Point mutations in a minibinder against a bacterial morphogenetic protein

Target sequence: MKERQLPFQPAMVRAVLRDIDPKNQTRRICKLEVRAGMSEPEWASLLRCCPYGQPGDRLWVREAWRTVAEADALPPRDLTPAHRIWYEADGLDQPGFGRYRPGMFMPRWASRILLEVTDVRVERLQDISEADAVAEGVEPVATHNRPGAIATHCGAYELLWEQINGPGSWDANPWVWVVSFKRLA

Starting binder sequence: MKIEDYVEDPGEFREGINYLRGELKKGASKEEAEKIVEWLYEAFPKVPKSIIDEAYQEALKEL

The two are predicted to dock like this:
């Protein structure tokens, strides 16, 4: 069992933490060459290279955070569990909150979400099913009187993908790691 | 060599470099900026320090 970090944006943190239909799947661009007609041993070899791990491995979530303003000058390694932590995903904004800290600087002890990998596969991005889009934790956008309203989870996922990866990133239809997980904490 | 060869999420790396740029533009001292550079080394241990150092020097030129 190995433990690795996994960054989530605030909306995806909220999706993982919700009580009803929590997010249990994430897609990340696969940079390895995937060829049509790969054999079972070739697939197995590819899957062993997943940078997010294998079934049974753990992922601790890094997310945007803050601590007390008095600690704003301290490096992340000098912070301790005695420092109070707030998470940007929670939407709290109060006097005395310290500076914004990106998730990449989050120490392991400040992470509140631990995941266990349950499955890893490689798929084309656009092959995502409606059920997989639900598992990604997106919600269809309910809009009033707006043309082109997103009525499916797949449609909402396309918008999220382009928000994260930039214009044209959906049409590129890359190979993606599809990592399934369950929340341990 | 491109950053994509060293990180799984180039966007996260760019966010880290942009954080450093933002602190410099807000008036971070050399000492403060060098601390952030060390935080970037720790956050991206597979990235050669020279790539991060080069990004820092480029950010200084933008001031």
């Amino acid at each position: 069992m190995k433990e690795r970090q996994l960054p989530f944006q605030p909306a995806m943190v909220r999706a993982v933490l919700r009580d009803i239909d929590p997010k249990n799947q994430t897609r990340r661009i696969c940079k390895l060459e995937v060829r049509a007609g790969m054999s079972e041993p070739e697939w197995a070899s590819l899957l062993r290279c997943c940078p997010y791990g294998q079934p049974g491995d753990r992922l601790w979530v890094r997310e945007a955070w803050r601590t007390v303003a008095e600690a704003d000058a301290l490096p992340p390694r000098d912070l301790t569990p005695a420092h109070r932590i707030w998470y940007e995903a929670d939407g709290l904004d109060q006097p005395g909150f310290g500076r914004y800290r990106p998730g990449m600087f989050m120490p392991r002890w400040a992470s509140r979400i631990l995941l266990e990998v349950t499955d890893v596969r490689v798929e084309r991005l656009q092959d995502i099913s409606e059920a997989d889009a639900v598992a990604e934790g997106v919600e269809p956008v309910a809009t009033h009187n707006r043309p082109g309203a997103i009525a499916t989870h797949c449609g909402a996922y396309e918008l999220l993908w382009e928000q994260i990866n930039g214009p044209g990133s959906w049409d590129a239809n890359p190979w993606v790691w599809v990592v399934s997980f369950k929340r341990l904490a | 060599m491109k950053i994509e060869d060293y990180v799984e999420d180039p966007g996260e790396f760019r966010e880290g470099i942009n954080y450093l740029r933002g602190e410099l533009k807000k008036g971070a001292s050399k000492e403060e900026a060098e601390k952030i550079v060390e935080w970037l080394y720790e956050a991206f241990p597979k990235v050669p320090k020279s790539i991060i150092d080069e990004a820092y020097q480029e950010a200084l030129k933008e001031l």

All structures and changes in binding described here were computed predictions, and none was measured experimentally.

Candidate 1. E12D shortened an acidic side chain in the binder's first helix, where Glu12 lay against the target's Pro7 and Met104. Predicted binding was essentially unchanged, and the starting design remained the baseline. Asp12 gave up those nonpolar contacts and formed a salt bridge with the target's Arg62, while binder Glu42 gained packing against target Arg77. The gains and losses may have roughly cancelled.

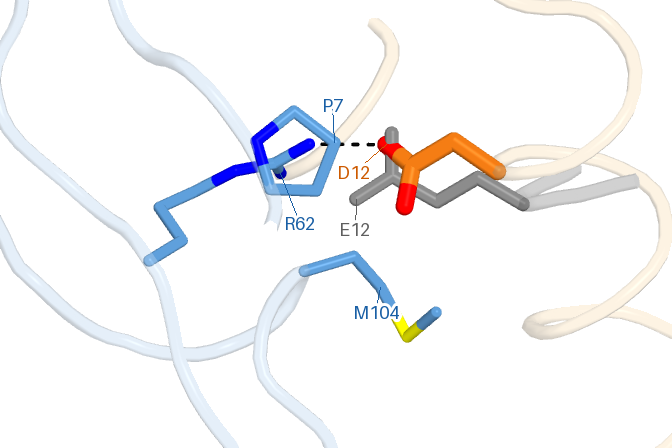
The E12D site with target residues Pro7, Arg62 and Met104, showing the old side chain in gray, the new one in orange and the target's residues in blue. Here and below, any dashes link polar atoms that lie close in one sampled model; the discussion ignores those that don't recur across predictions.

Candidate 2. W39L replaced a tryptophan in the second helix that rested on the target's Pro75, Pro76 and Phe105. The mutation was predicted to strengthen binding, and this candidate became the baseline. Leu39 kept the contacts with Pro76 and Phe105 but no longer reached Pro75. A compact aliphatic side chain probably fitted this nonpolar patch more comfortably than the broad, rigid indole.

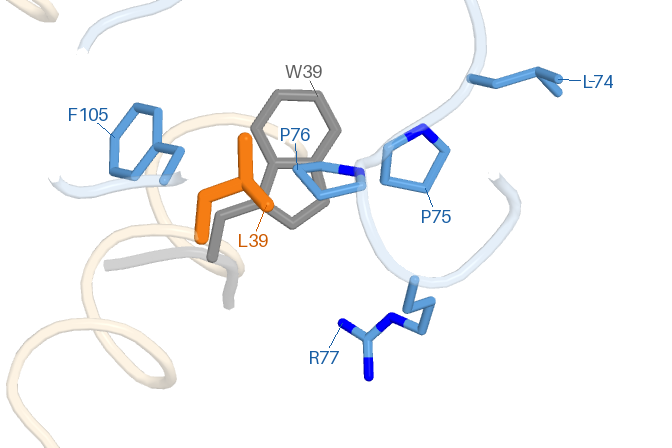
W39L beside the target's Leu74, Pro75, Pro76, Arg77 and Phe105.

Candidate 3. E42Q removed the charge from a second-helix glutamate that formed a salt bridge with the target's Arg77. Binding was predicted to weaken, so the baseline stood. Gln42 only grazed Arg77, and a separate salt bridge between binder Glu23 and target Arg99 also disappeared. Glutamine has nearly the shape of glutamate, which suggested that the negative charge helped hold the arginine.

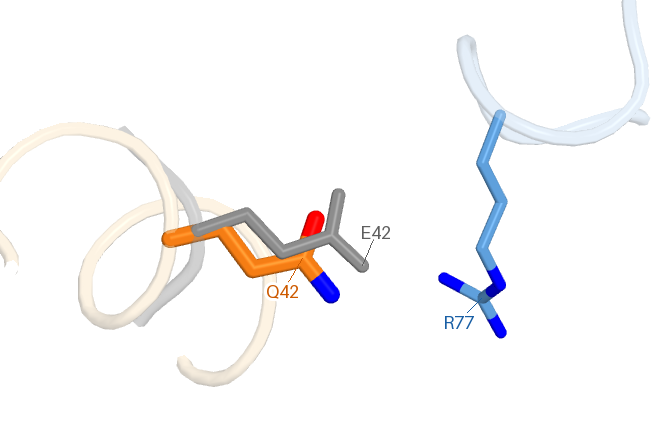
E42Q with the target's Arg77.

Candidate 4. E8K reversed a charge in the binder's N-terminal loop, where Glu8 sat against the target's Pro51. This was predicted to diminish binding sharply, and the mutation was dropped. The binder could no longer be placed on the target with confidence, leaving no reliable new contacts to examine. Repulsion was a plausible cause, since the loop ran past the target's positively charged Lys31.

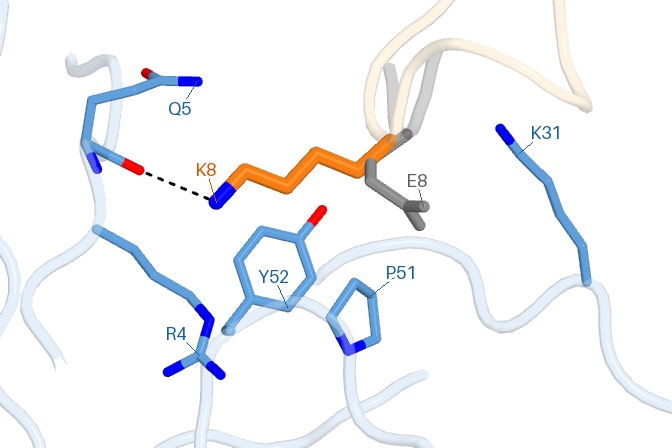
E8K among the target's Arg4, Gln5, Lys31, Pro51 and Tyr52.

Candidate 5. K35F put an aromatic ring in the second helix, in place of a lysine that just brushed the target's Ala73. The swap was predicted to weaken binding and was not kept. Phe35 did pack against the target's Pro75, so the contacts alone did not account for the decline. The stiff ring may have been an awkward shape for this site despite its nonpolar character.

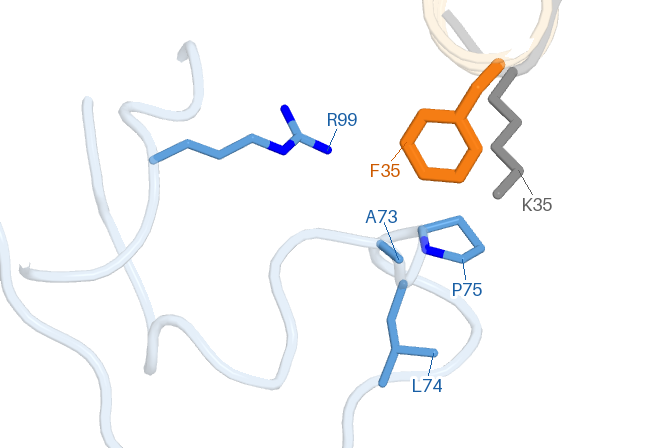
K35F near the target's Ala73, Leu74, Pro75 and Arg99.

Candidate 6. G16F added a large side chain to the first helix, where Gly16 made only marginal contact with the target's Met104. Binding was predicted to weaken greatly, and the baseline was retained. No dependable binding arrangement emerged. The glycine probably let the helix lie close to the target, in a space too tight for a phenyl ring.

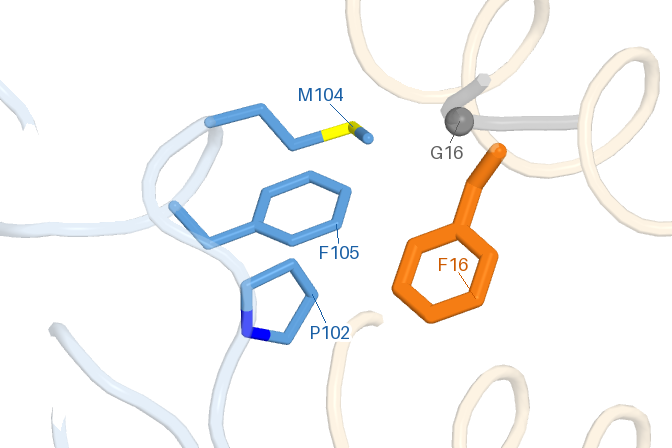
G16F with the target's Pro102, Met104 and Phe105.

Candidate 7. E15P introduced proline into the first helix at a glutamate that, in the baseline, scarcely touched the target's Met104. It was predicted to diminish binding and was set aside. Pro15 stayed at the fringe of Met104, but the binder shifted on the target. Binder Glu4 and Val7 lost their backbone hydrogen bonds to Lys31, and Glu8 left Pro51. In exchange, binder Pro10 met Pro51, Glu12 paired with Arg28, and Tyr19 reached Met104. Proline lacks the amide hydrogen that a helix needs, so it may have distorted this segment and displaced the preceding loop.

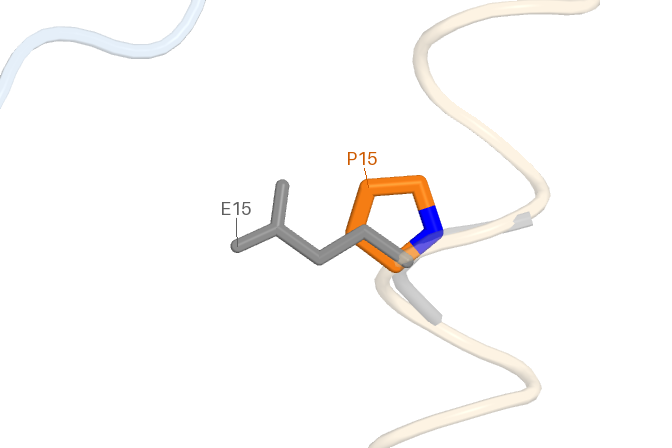
E15P with the old binder laid onto the new pose, where no target residue is close enough to be drawn.

Candidate 8. E42D kept the negative charge but shortened the side chain that paired with the target's Arg77. Weaker binding was predicted, and Glu42 stayed. Asp42 still formed the salt bridge, although the link between binder Glu23 and target Arg99 was lost again. Taken with E42Q, this suggested that both charge and length mattered. Aspartate's poorer helix-forming tendency could also have contributed.

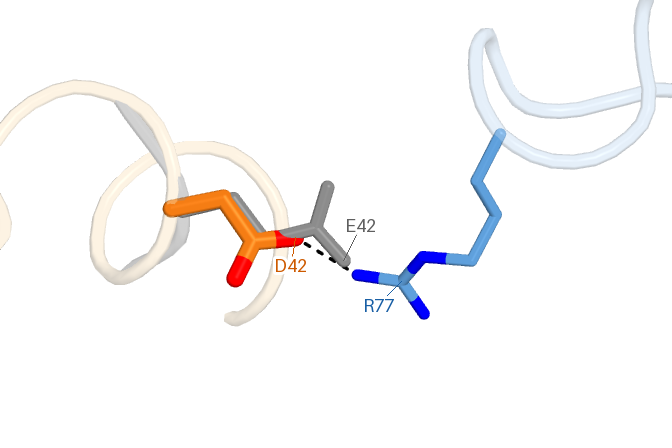
E42D with the target's Arg77.

Candidate 9. L39Y returned an aromatic residue to the position where leucine contacted the target's Pro76 and Phe105. The change was predicted to weaken binding severely and was discarded. The modelled complex was too uncertain to assign contacts. Size alone could not explain this, because the larger tryptophan had been accommodated in the starting design. Tyrosine's shape, or a hydroxyl pointing into nonpolar surroundings, may have been responsible.

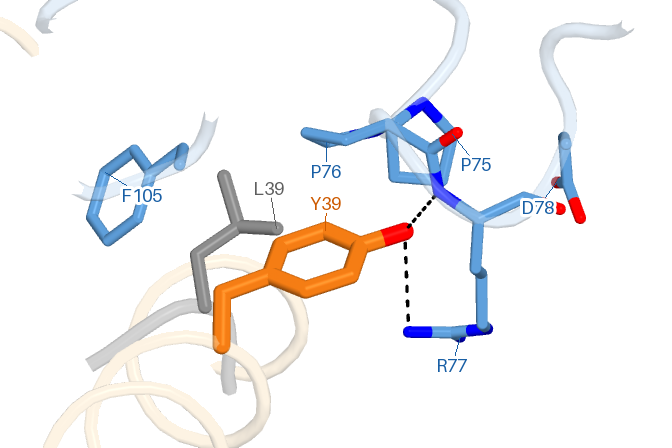
L39Y alongside the target's Pro75, Pro76, Arg77, Asp78 and Phe105.

Candidate 10. V7F enlarged a residue in the N-terminal loop whose backbone hydrogen-bonded to the target's Lys31. Binding was predicted to diminish, leaving the baseline in place. Phe7 preserved that bond, but its ring added no target contact, and the salt bridge from binder Glu23 to target Arg99 was absent. The local contacts offered no clear explanation.

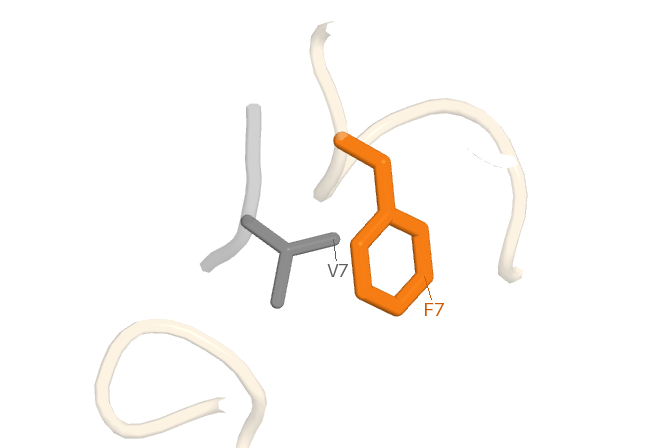
V7F, with no target residue near enough to be drawn.

Candidate 11. K35M exchanged the second-helix lysine, in slight contact with the target's Ala73, for an uncharged side chain of similar length. This mutation was predicted to boost binding and joined W39L in the baseline. Met35 settled against the target's Pro75, and the neighboring binder residue Ile36 gained contact with Phe105. Phenylalanine had also reached Pro75, so methionine's advantage probably lay in a slender, flexible chain that could cover the proline while letting the helix seat closely.

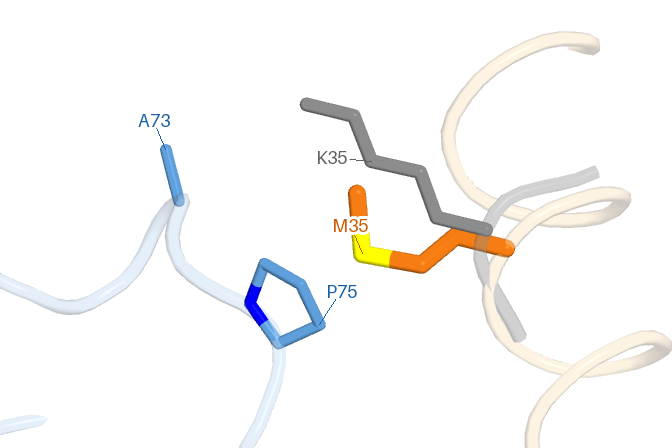
K35M with the target's Ala73 and Pro75.

Candidate 12. M35A trimmed the methionine lying on the target's Pro75 to a methyl group. It was predicted to diminish binding substantially, so Met35 was retained. Ala35 made no persistent contact with the target. Alanine suits a helix well, so the likelier problem was its inability to reach Pro75.

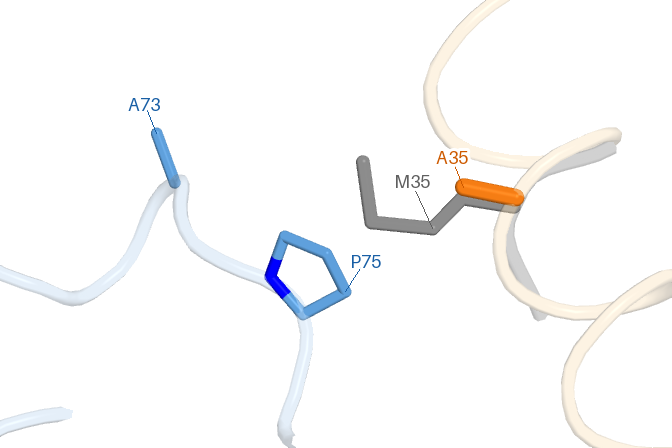
M35A with the target's Ala73 and Pro75.

Candidate 13. G11A added a methyl group near the start of the first helix, where Gly11 had no consistent target contact. Binding was predicted to strengthen, and the mutation entered the baseline alongside W39L and K35M. Ala11 nestled against the target's Ile164. The methyl probably filled a small nonpolar gap, and replacing a flexible glycine may also have steadied the helix.

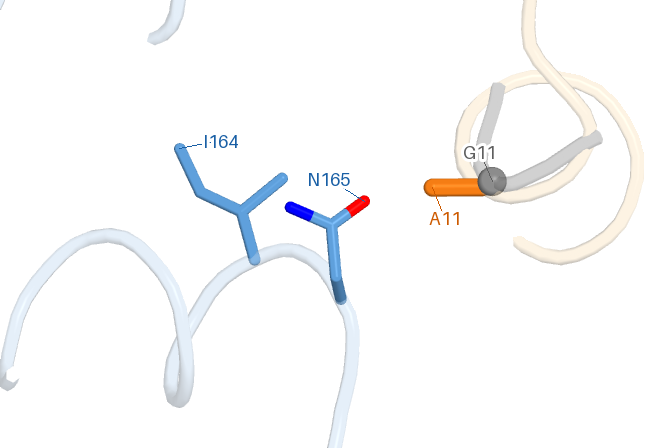
G11A near the target's Ile164 and Asn165.

Candidate 14. E15L placed a hydrophobic side chain at Glu15, which in the current baseline packed against the target's Met104. The substitution was predicted to leave binding about the same and was not adopted. Leu15 made the same contact. With the proline result, this suggested that a regular helix mattered more here than charge.

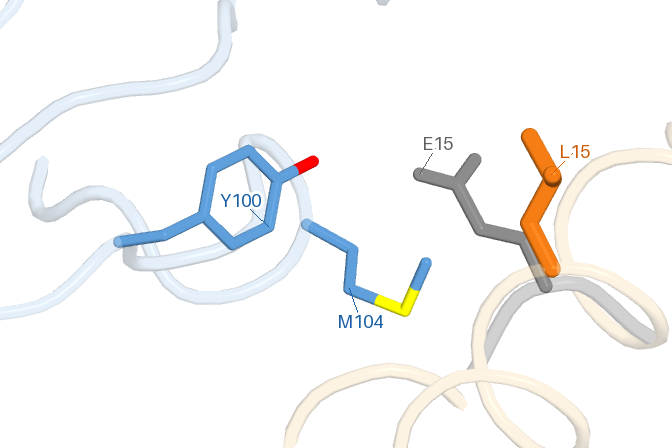
E15L beside the target's Tyr100 and Met104.

Candidate 15. E4W put a bulky aromatic residue near the N-terminus, where Glu4 now only skimmed the target's Lys31. No appreciable change in binding was predicted, and the baseline held. Trp4 hydrogen-bonded to Lys31 through its backbone, as Glu4 had in the starting design. That bond needed no particular side chain, and the indole apparently contributed little.

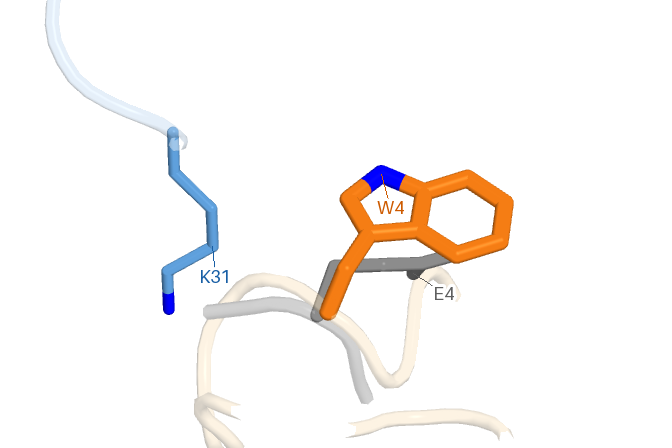
E4W with the target's Lys31.

Candidate 16. D9S removed the charge of a loop aspartate that formed a salt bridge with the target's Arg28. Predicted binding stayed roughly level, and Asp9 was kept. Ser9 had no lasting target contact. The salt bridge therefore seemed dispensable, perhaps because water competed for both charges.

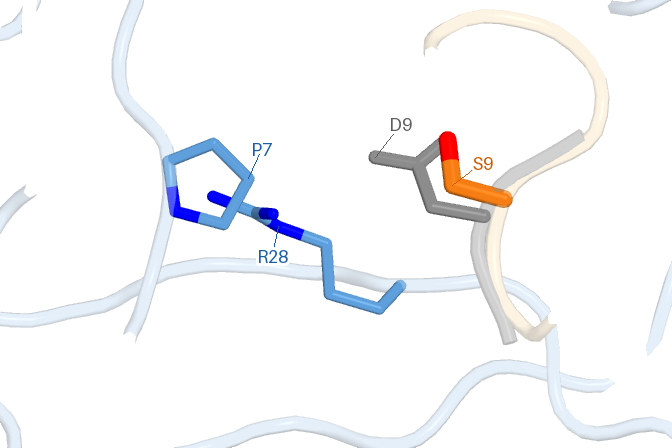
D9S near the target's Pro7 and Arg28.

The best design overall was candidate 13, carrying G11A+K35M+W39L. It had a confidently modelled interface and was predicted to bind far more strongly than the starting design.

Final binder sequence: MKIEDYVEDPAEFREGINYLRGELKKGASKEEAEMIVELLYEAFPKVPKSIIDEAYQEALKEL

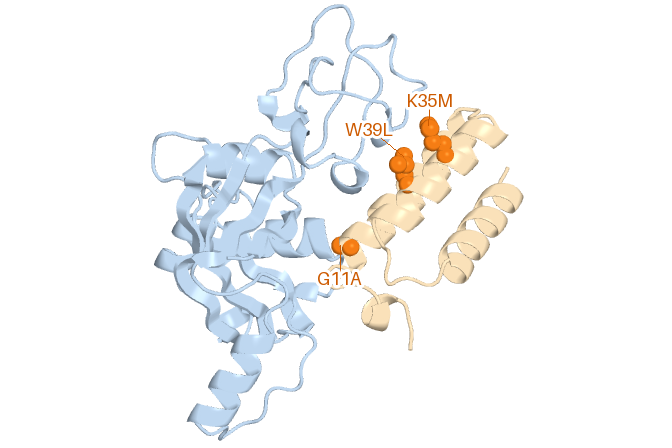
The whole final complex, with the target in pale blue, the binder in pale orange and the side chains that differ from the start as orange spheres.

For this target, the predictions favored close nonpolar packing around its Pro75, Pro76, Met104 and Phe105. On the binder, that meant flexible Met35 on Pro75, compact Leu39 on Pro76 and Phe105, and small Ala11 against Ile164, with Gly16 probably leaving room for close approach. Binder Tyr19, Ile36, Leu40, Ala43 and Phe44 completed the packing around Met104 and Phe105, and Tyr19 also hydrogen-bonded to target Arg99, though none of these was varied.

Among the binder's polar residues, the predictions favored full-length Glu42 opposite target Arg77, and Glu8 beside target Lys31 and Pro51, with the Val7 backbone also bonding to Lys31. Binder positions 4, 9, 12 and 15 tolerated tryptophan, serine, aspartate and leucine, respectively. The changes to avoid were phenylalanine at 7, 16 or 35, tyrosine at 39, lysine at 8, proline at 15, alanine at 35, and a neutral or shortened side chain at 42.